Substitutions in a nanobody against an RNase A-like domain

The target, an RNase A-like domain-containing protein from Pandoraea pulmonicola, presents a chemically mixed site. Small polar residues and arginines lie among valines and tyrosines, spread over helix, strand and loop. A binder has to cover the nonpolar patches while replacing the hydrogen bonds that any buried polar group would otherwise make with water. All structures and binding outcomes here are computed, and none comes from an assay.

Target sequence: MSEEDLANRLATSNVSSASTFADRATAETAVSAAVNSNKPAIQSYLSGKSSGYLAIEYTSPTPVGTSLNRGATSATSVNNVRVVITKDPTMSTSYRIVTGYPYQ

Starting nanobody: QVQLVETGGGLVQAGGSLRLSCATSGFDLNLFDTGWYRQAPGKERELVASIDSFGKTYYADSVKGRFTISRDNAKNTISLEMNSLKPDDTAVYYCNIEDPGDDFRTNWGQGTQVTVSS

A model of the two together, with the target as the first chain:
Amino acid sequence: MSEEDLANRLATSNVSSASTFADRATAETAVSAAVNSNKPAIQSYLSGKSSGYLAIEYTSPTPVGTSLNRGATSATSVNNVRVVITKDPTMSTSYRIVTGYPYQ
Amino acid sequence: QVQLVETGGGLVQAGGSLRLSCATSGFDLNLFDTGWYRQAPGKERELVASIDSFGKTYYADSVKGRFTISRDNAKNTISLEMNSLKPDDTAVYYCNIEDPGDDFRTNWGQGTQVTVSS
């Protein structure tokens, strides 16, 4: 997404920032890294009784995308990734990814 | 899909108060961006108030100091407390839940009508 596309998203939504991964390959790598870096937390969540979601986070050593905060004049490169998962007994992993996004 | 039901609208005199409620299901409200929009006849839908996934609030300038958004994850509700209502606040009010990652946005419901008489 371009910076113009991010600004349009802020104009048409309630999100506090609009963000995008640099490309699909970067997104897949970042999400995989977030999962791999958080395996103990995911396993604890899956074995627990919580029915809610789990948010996991990963900070990449290189930028993974851009973010435009509401009220800002320009987008910035960002390294942080948040992935939200939920339990899903139909999946071989026992969970599915609800969403993933880069953030500042 | 997440189901959203708006209630609490009605007819109120200028200067009065209303509290809107949005019943939700299927999501942990603390992990998503949640908000209230309004649309008056012949106008575009506009964001009125929101709470992001980090708990930060936003209010449109036209409602600052008069409206308060809140959410209660245990009750699955998003609320909008509206004080010092003005005729210009007359609109259909809608809630929604949005993903910061832009993977989904709840569909617009029927909304709840707020009418402020002078």

Numbering runs sequentially along each chain and follows no antibody scheme. Each variant carries one substitution in the template, the best design up to that point. The starting nanobody cannot be placed reliably on the target, so its contacts are unknown.

We begin with G35→L, in the binder's CDR1, where glycine has no side chain to offer. The change is predicted to hurt binding, and the template stays. The variant has no dependable pose either, so contacts cannot explain the result.

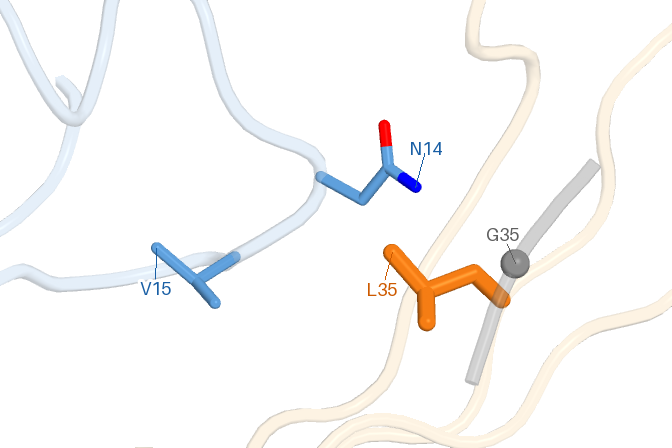
G35→L near target N14 and V15, with the old residue in gray, the new one in orange and target residues in blue. Throughout, dashed lines are the polar contacts of just the one model drawn; some don't hold up in repeat predictions, and the text doesn't count them.

P100→M replaces a CDR3 proline whose partners are likewise unknown. In its presence, modelled binding appears diminished, and proline is retained. The placement is still uncertain, though losing the proline ring may loosen the loop.

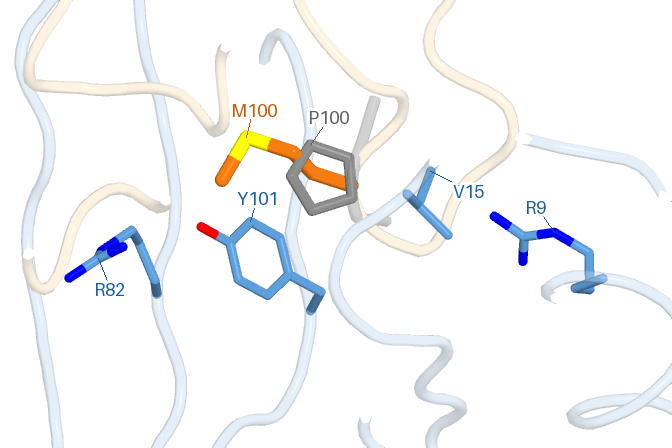
P100→M with target R9, V15, R82 and Y101.

D33→I exchanges a CDR1 carboxylate, with no assignable contacts, for a branched hydrocarbon. Applied to this binder, it is predicted to be detrimental and is dropped. No trustworthy pose emerges to show why.

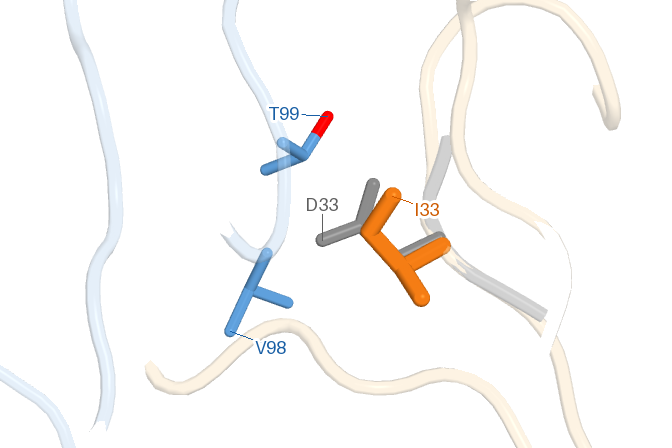
D33→I with target V98 and T99, the old binder overlaid on the new pose.

F104→V shrinks an aromatic CDR3 residue, again of unknown contacts. The change hurts predicted binding, so phenylalanine stays. The complex remains too uncertain for a structural explanation.

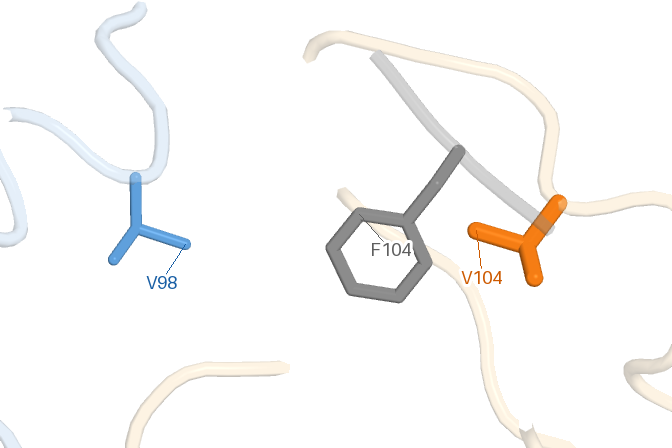
F104→V with target V98.

D103→Y puts an aromatic ring in place of the neighboring aspartate, which also has no established partner. With this substitution, computed binding appears enhanced, and the variant becomes the template. The nanobody now adopts a credible pose, with the new tyrosine against target T99. A ring can probably cover this strand residue at a lower cost in lost hydration than a carboxylate could.

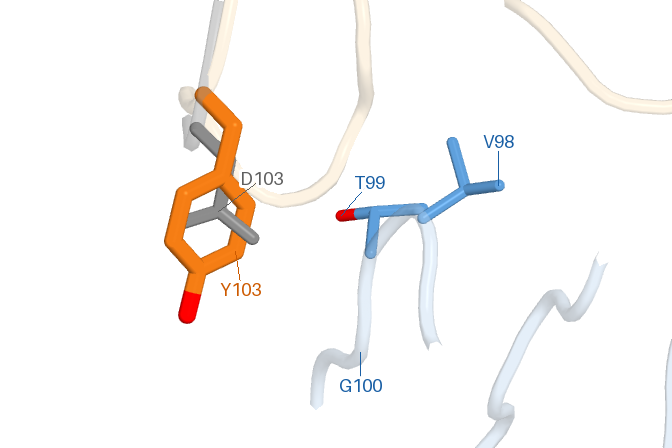
D103→Y with target V98, T99 and G100.

T34→S removes a methyl group from a CDR1 residue that just grazes target N14. It is predicted to be strongly beneficial and is carried forward. The serine itself still only grazes N14, but its surroundings change. Binder S50 now rests against N14 and hydrogen-bonds to its backbone, and binder N96 also hydrogen-bonds to N14. Meanwhile, binder E98 loses its bond to the backbone of target V15, and binder R105 leaves target S13. The smaller side chain probably lets the target loop settle among better polar partners.

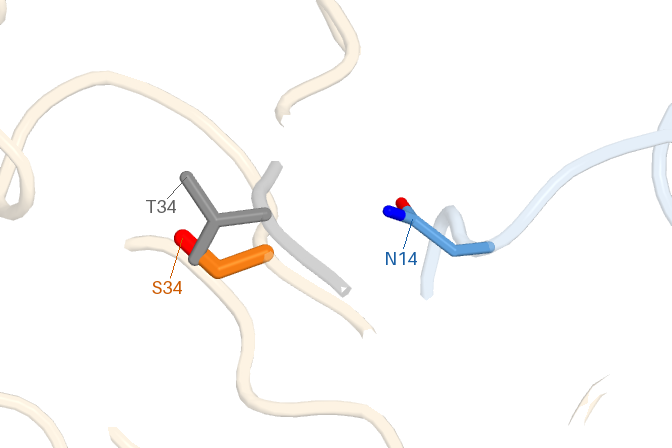
T34→S with target N14.

D99→T alters a CDR3 aspartate that lies against target T99, hydrogen-bonds to it, and bonds through its own backbone to target R9. The change is expected to hurt binding and is not kept. The threonine gives up these contacts and leans on target Y101. Binder F27, P100 and F104 gain contacts, but binder D33 loses its bond to the backbone of target S16, and binder Y103 leaves target T99. The aspartate seems to hold CDR3 in an arrangement that the new contacts do not make up for.

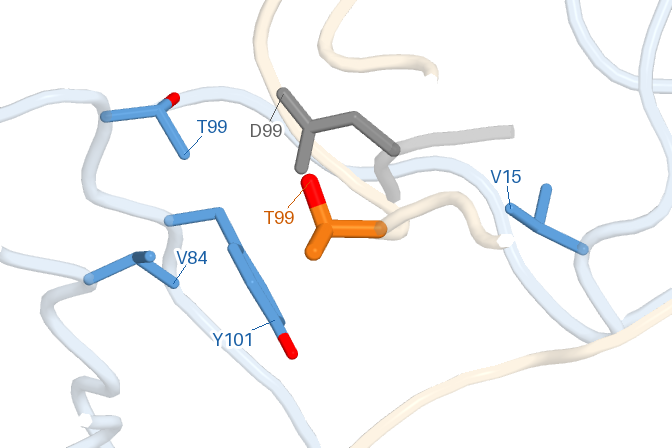
D99→T with target V15, V84, T99 and Y101.

N96→Y enlarges the CDR3 asparagine that hydrogen-bonds to target N14. In its presence, predicted binding appears sharply diminished, and the template is unchanged. The variant no longer has a reliable pose. A tyrosine is probably too large to stand in for the small amide beside N14.

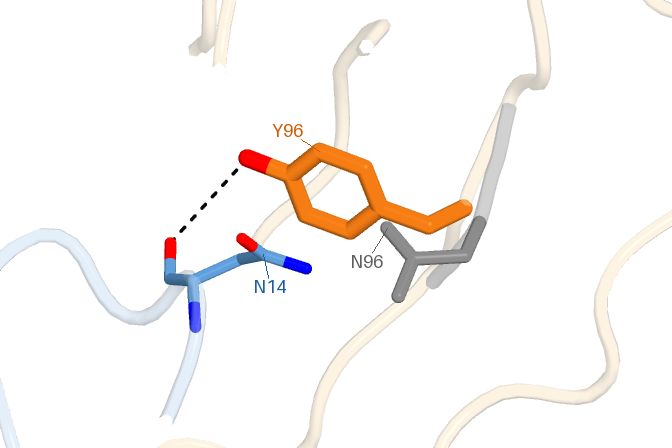
N96→Y with target N14.

Y58→I replaces a CDR2 tyrosine that rests against target R70. Applied to this binder, it is predicted to be strongly detrimental, so tyrosine remains. The isoleucine still meets R70 and also reaches target S16, so the contacts alone do not explain the drop. A flat aromatic face may suit the arginine's guanidinium group better than a branched aliphatic chain does.

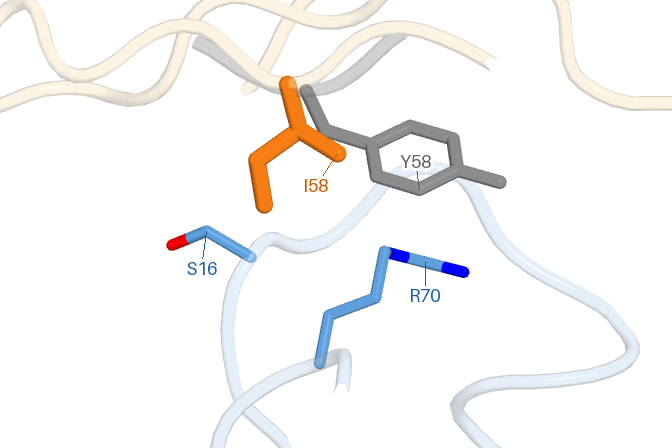
Y58→I with target S16 and R70.

D102→N neutralizes a CDR3 aspartate that sits against target R9 and forms a salt bridge with it. The change is about neutral for predicted binding, and the template keeps aspartate. The asparagine loses the salt bridge and only brushes R9. The ion pair apparently adds little, perhaps because water competes well for both charges.

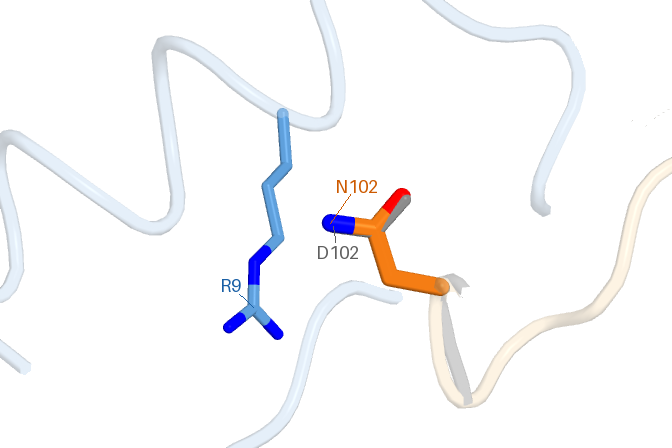
D102→N with target R9.

D99→I returns to the aspartate that bonds to target T99 and R9, this time with a wholly nonpolar side chain. With it, modelled binding appears greatly diminished, and the variant is set aside. The pose becomes unreliable. Isoleucine has no side-chain hydrogen bond to offer, which plausibly leaves this part of CDR3 unanchored.

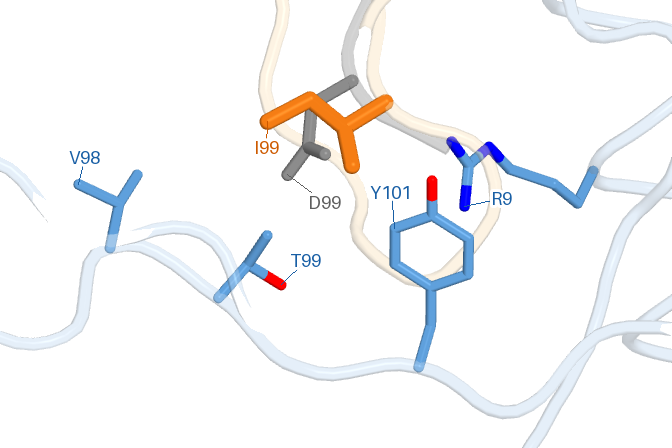
D99→I with target R9, V98, T99 and Y101.

F54→W enlarges a CDR2 aromatic residue that lies against target R82 and Y103. The substitution is predicted to be beneficial, and this variant becomes the template. Tryptophan keeps the same partners. Its broader, electron-rich indole probably covers the arginine and tyrosine more effectively than the phenyl ring does.

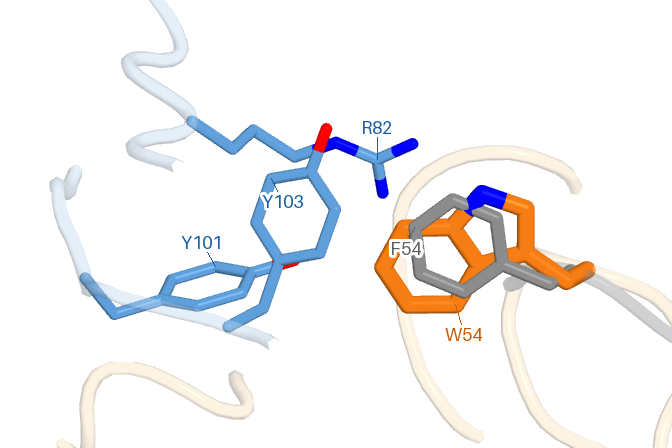
F54→W with target R82, Y101 and Y103.

S53→P changes the adjacent CDR2 serine, which hydrogen-bonds to target R82. The change hurts computed binding and is discarded. Proline makes only glancing contact with R82. The missing hydroxyl is the likely cause, although the ring may also constrain the loop unfavorably.

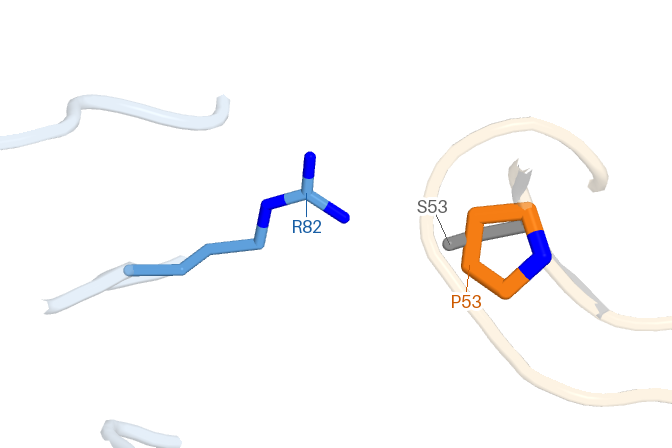
S53→P with target R82.

D99→E keeps the charge of the aspartate that bonds to target T99 and R9 but adds a methylene. In its presence, predicted binding appears much diminished, so aspartate stays. Glutamate still hydrogen-bonds to target T99 and lies against it and target Y101, but the backbone bond to R9 is gone. Binder D28, Y37 and E98 gain contacts, while binder D33 again loses its bond to target S16 and binder Y103 again leaves target T99. Taken with the threonine and isoleucine variants, this suggests that the position needs aspartate's short reach as well as its polarity.

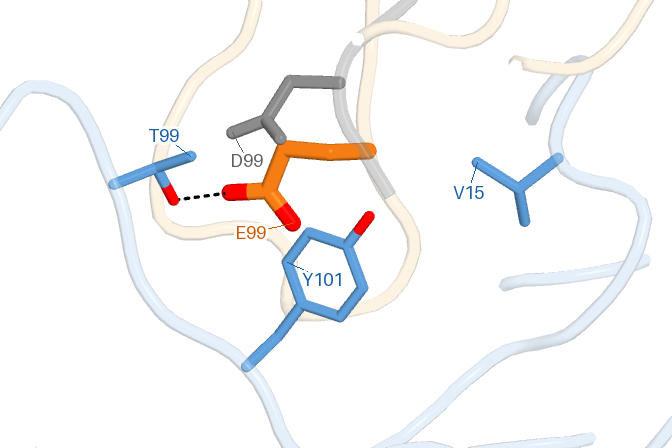
D99→E with target V15, T99 and Y101.

S34→Y places a large ring at the CDR1 position that grazes target N14. Applied to this template, it is predicted to be highly detrimental, and serine is retained. The tyrosine itself hardly engages N14. Binder S50 and E98 lose their bonds to the N14 backbone, and binder N96 trades its side-chain bond to N14 for one through its backbone. With serine favored over both threonine and tyrosine, this position seems to serve best by leaving room for its neighbors.

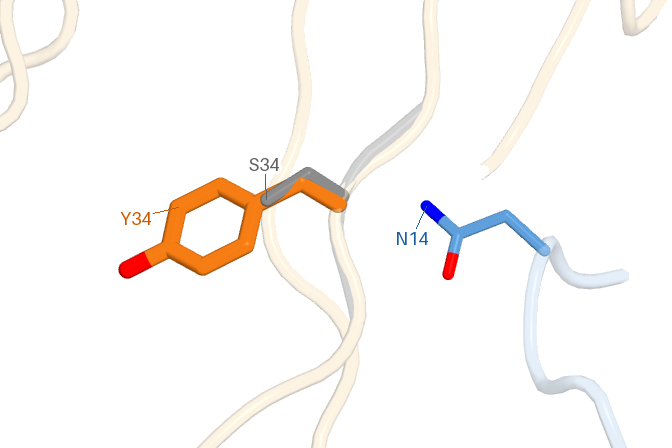
S34→Y with target N14.

P100→R replaces the CDR3 proline, which in this template rests on target Y101 and bonds through its backbone to target R9. The change is expected to hurt binding and is not adopted. Arginine keeps those contacts, reaches target V15 and hydrogen-bonds to target S16 and S17, while binder Y103 gains contact with target V98. However, binder D33 loses its bond to the S16 backbone. Since methionine is also disfavored here, proline's rigidity may be worth more than the reach of a long, flexible side chain.

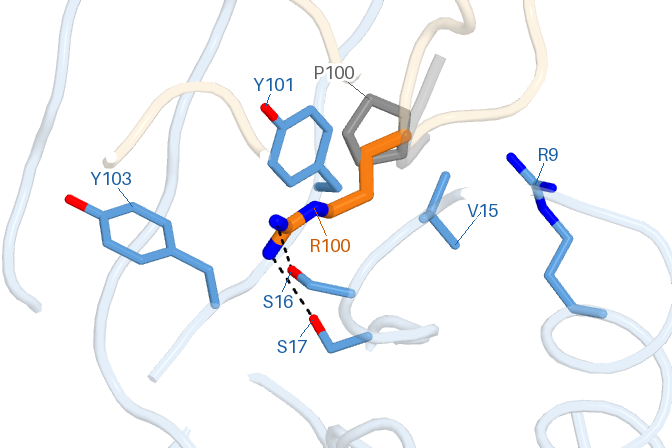
P100→R with target R9, V15, S16, S17, Y101 and Y103.

S53→W puts an indole in place of the CDR2 serine that hydrogen-bonds to target R82. With this substitution, computed binding appears greatly diminished, and the template stands. The tryptophan lies against target R82 and Y103 and hydrogen-bonds to target Y101, and binder L31 and D99 gain contacts. But binder W54 loses R82, binder D33 loses its bond to target S16, and binder N96 again bonds to target N14 through its backbone instead of its side chain. The new ring appears to compete with W54 and shift the wider interface. Like the proline variant, it points to a preference for a small hydroxyl here.

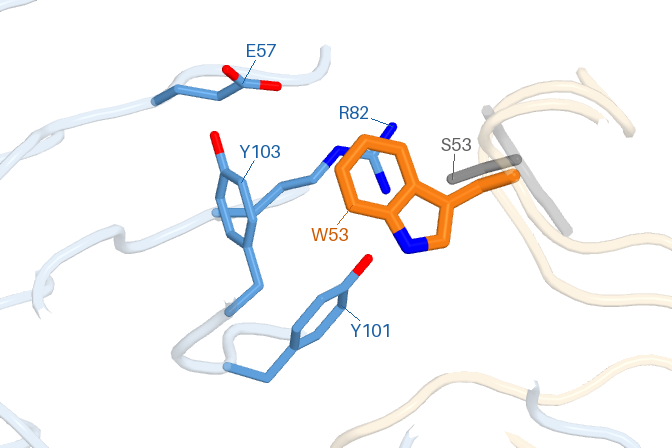
S53→W with target E57, R82, Y101 and Y103.

The best design overall carries D103→Y, T34→S and F54→W. It is predicted to bind far better than the starting nanobody, though its modelled interface is only moderately certain.

Final nanobody: QVQLVETGGGLVQAGGSLRLSCATSGFDLNLFDSGWYRQAPGKERELVASIDSWGKTYYADSVKGRFTISRDNAKNTISLEMNSLKPDDTAVYYCNIEDPGDYFRTNWGQGTQVTVSS

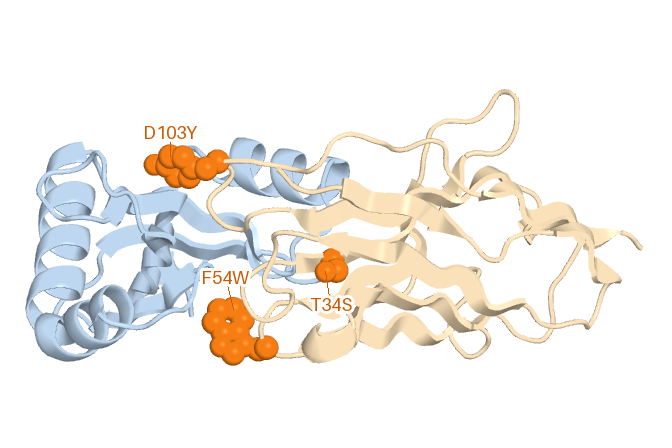
The final complex, with the target in pale blue, the binder in pale orange and the side chains that differ from the start as orange spheres.

The predictions favor a binder that surrounds the target's S13 to S16 loop with closely fitted polar groups. Binder Y37, S50, N96 and E98 hydrogen-bond to the N14 side chain or backbone, while binder D33 and D52 bond to S16. This arrangement does best with a small serine at binder position 34 and asparagine at 96. Along the target's strands and helix, the models prefer aspartate at binder position 99, bonded to target T99 and R9, followed by proline against target Y101.

Aromatic side chains are favored where they can lie against the target surface: binder W54 on target R82 and Y103, binder Y58 on target R70, and binder Y103 on target T99. Binder F104 covers target V98, and binder L31 and F32 meet target Y53, although that last patch is untested. Beside W54, a serine at binder position 53 suits target R82, whereas the salt bridge from binder D102 to target R9 looks dispensable.

The predictions argue against bulk at binder positions 34, 53 and 96, against trading the ring at 58 for an aliphatic chain, and against replacing D99 or P100. They also caution against adding contacts at the expense of existing hydrogen bonds to the target's N14 and S16.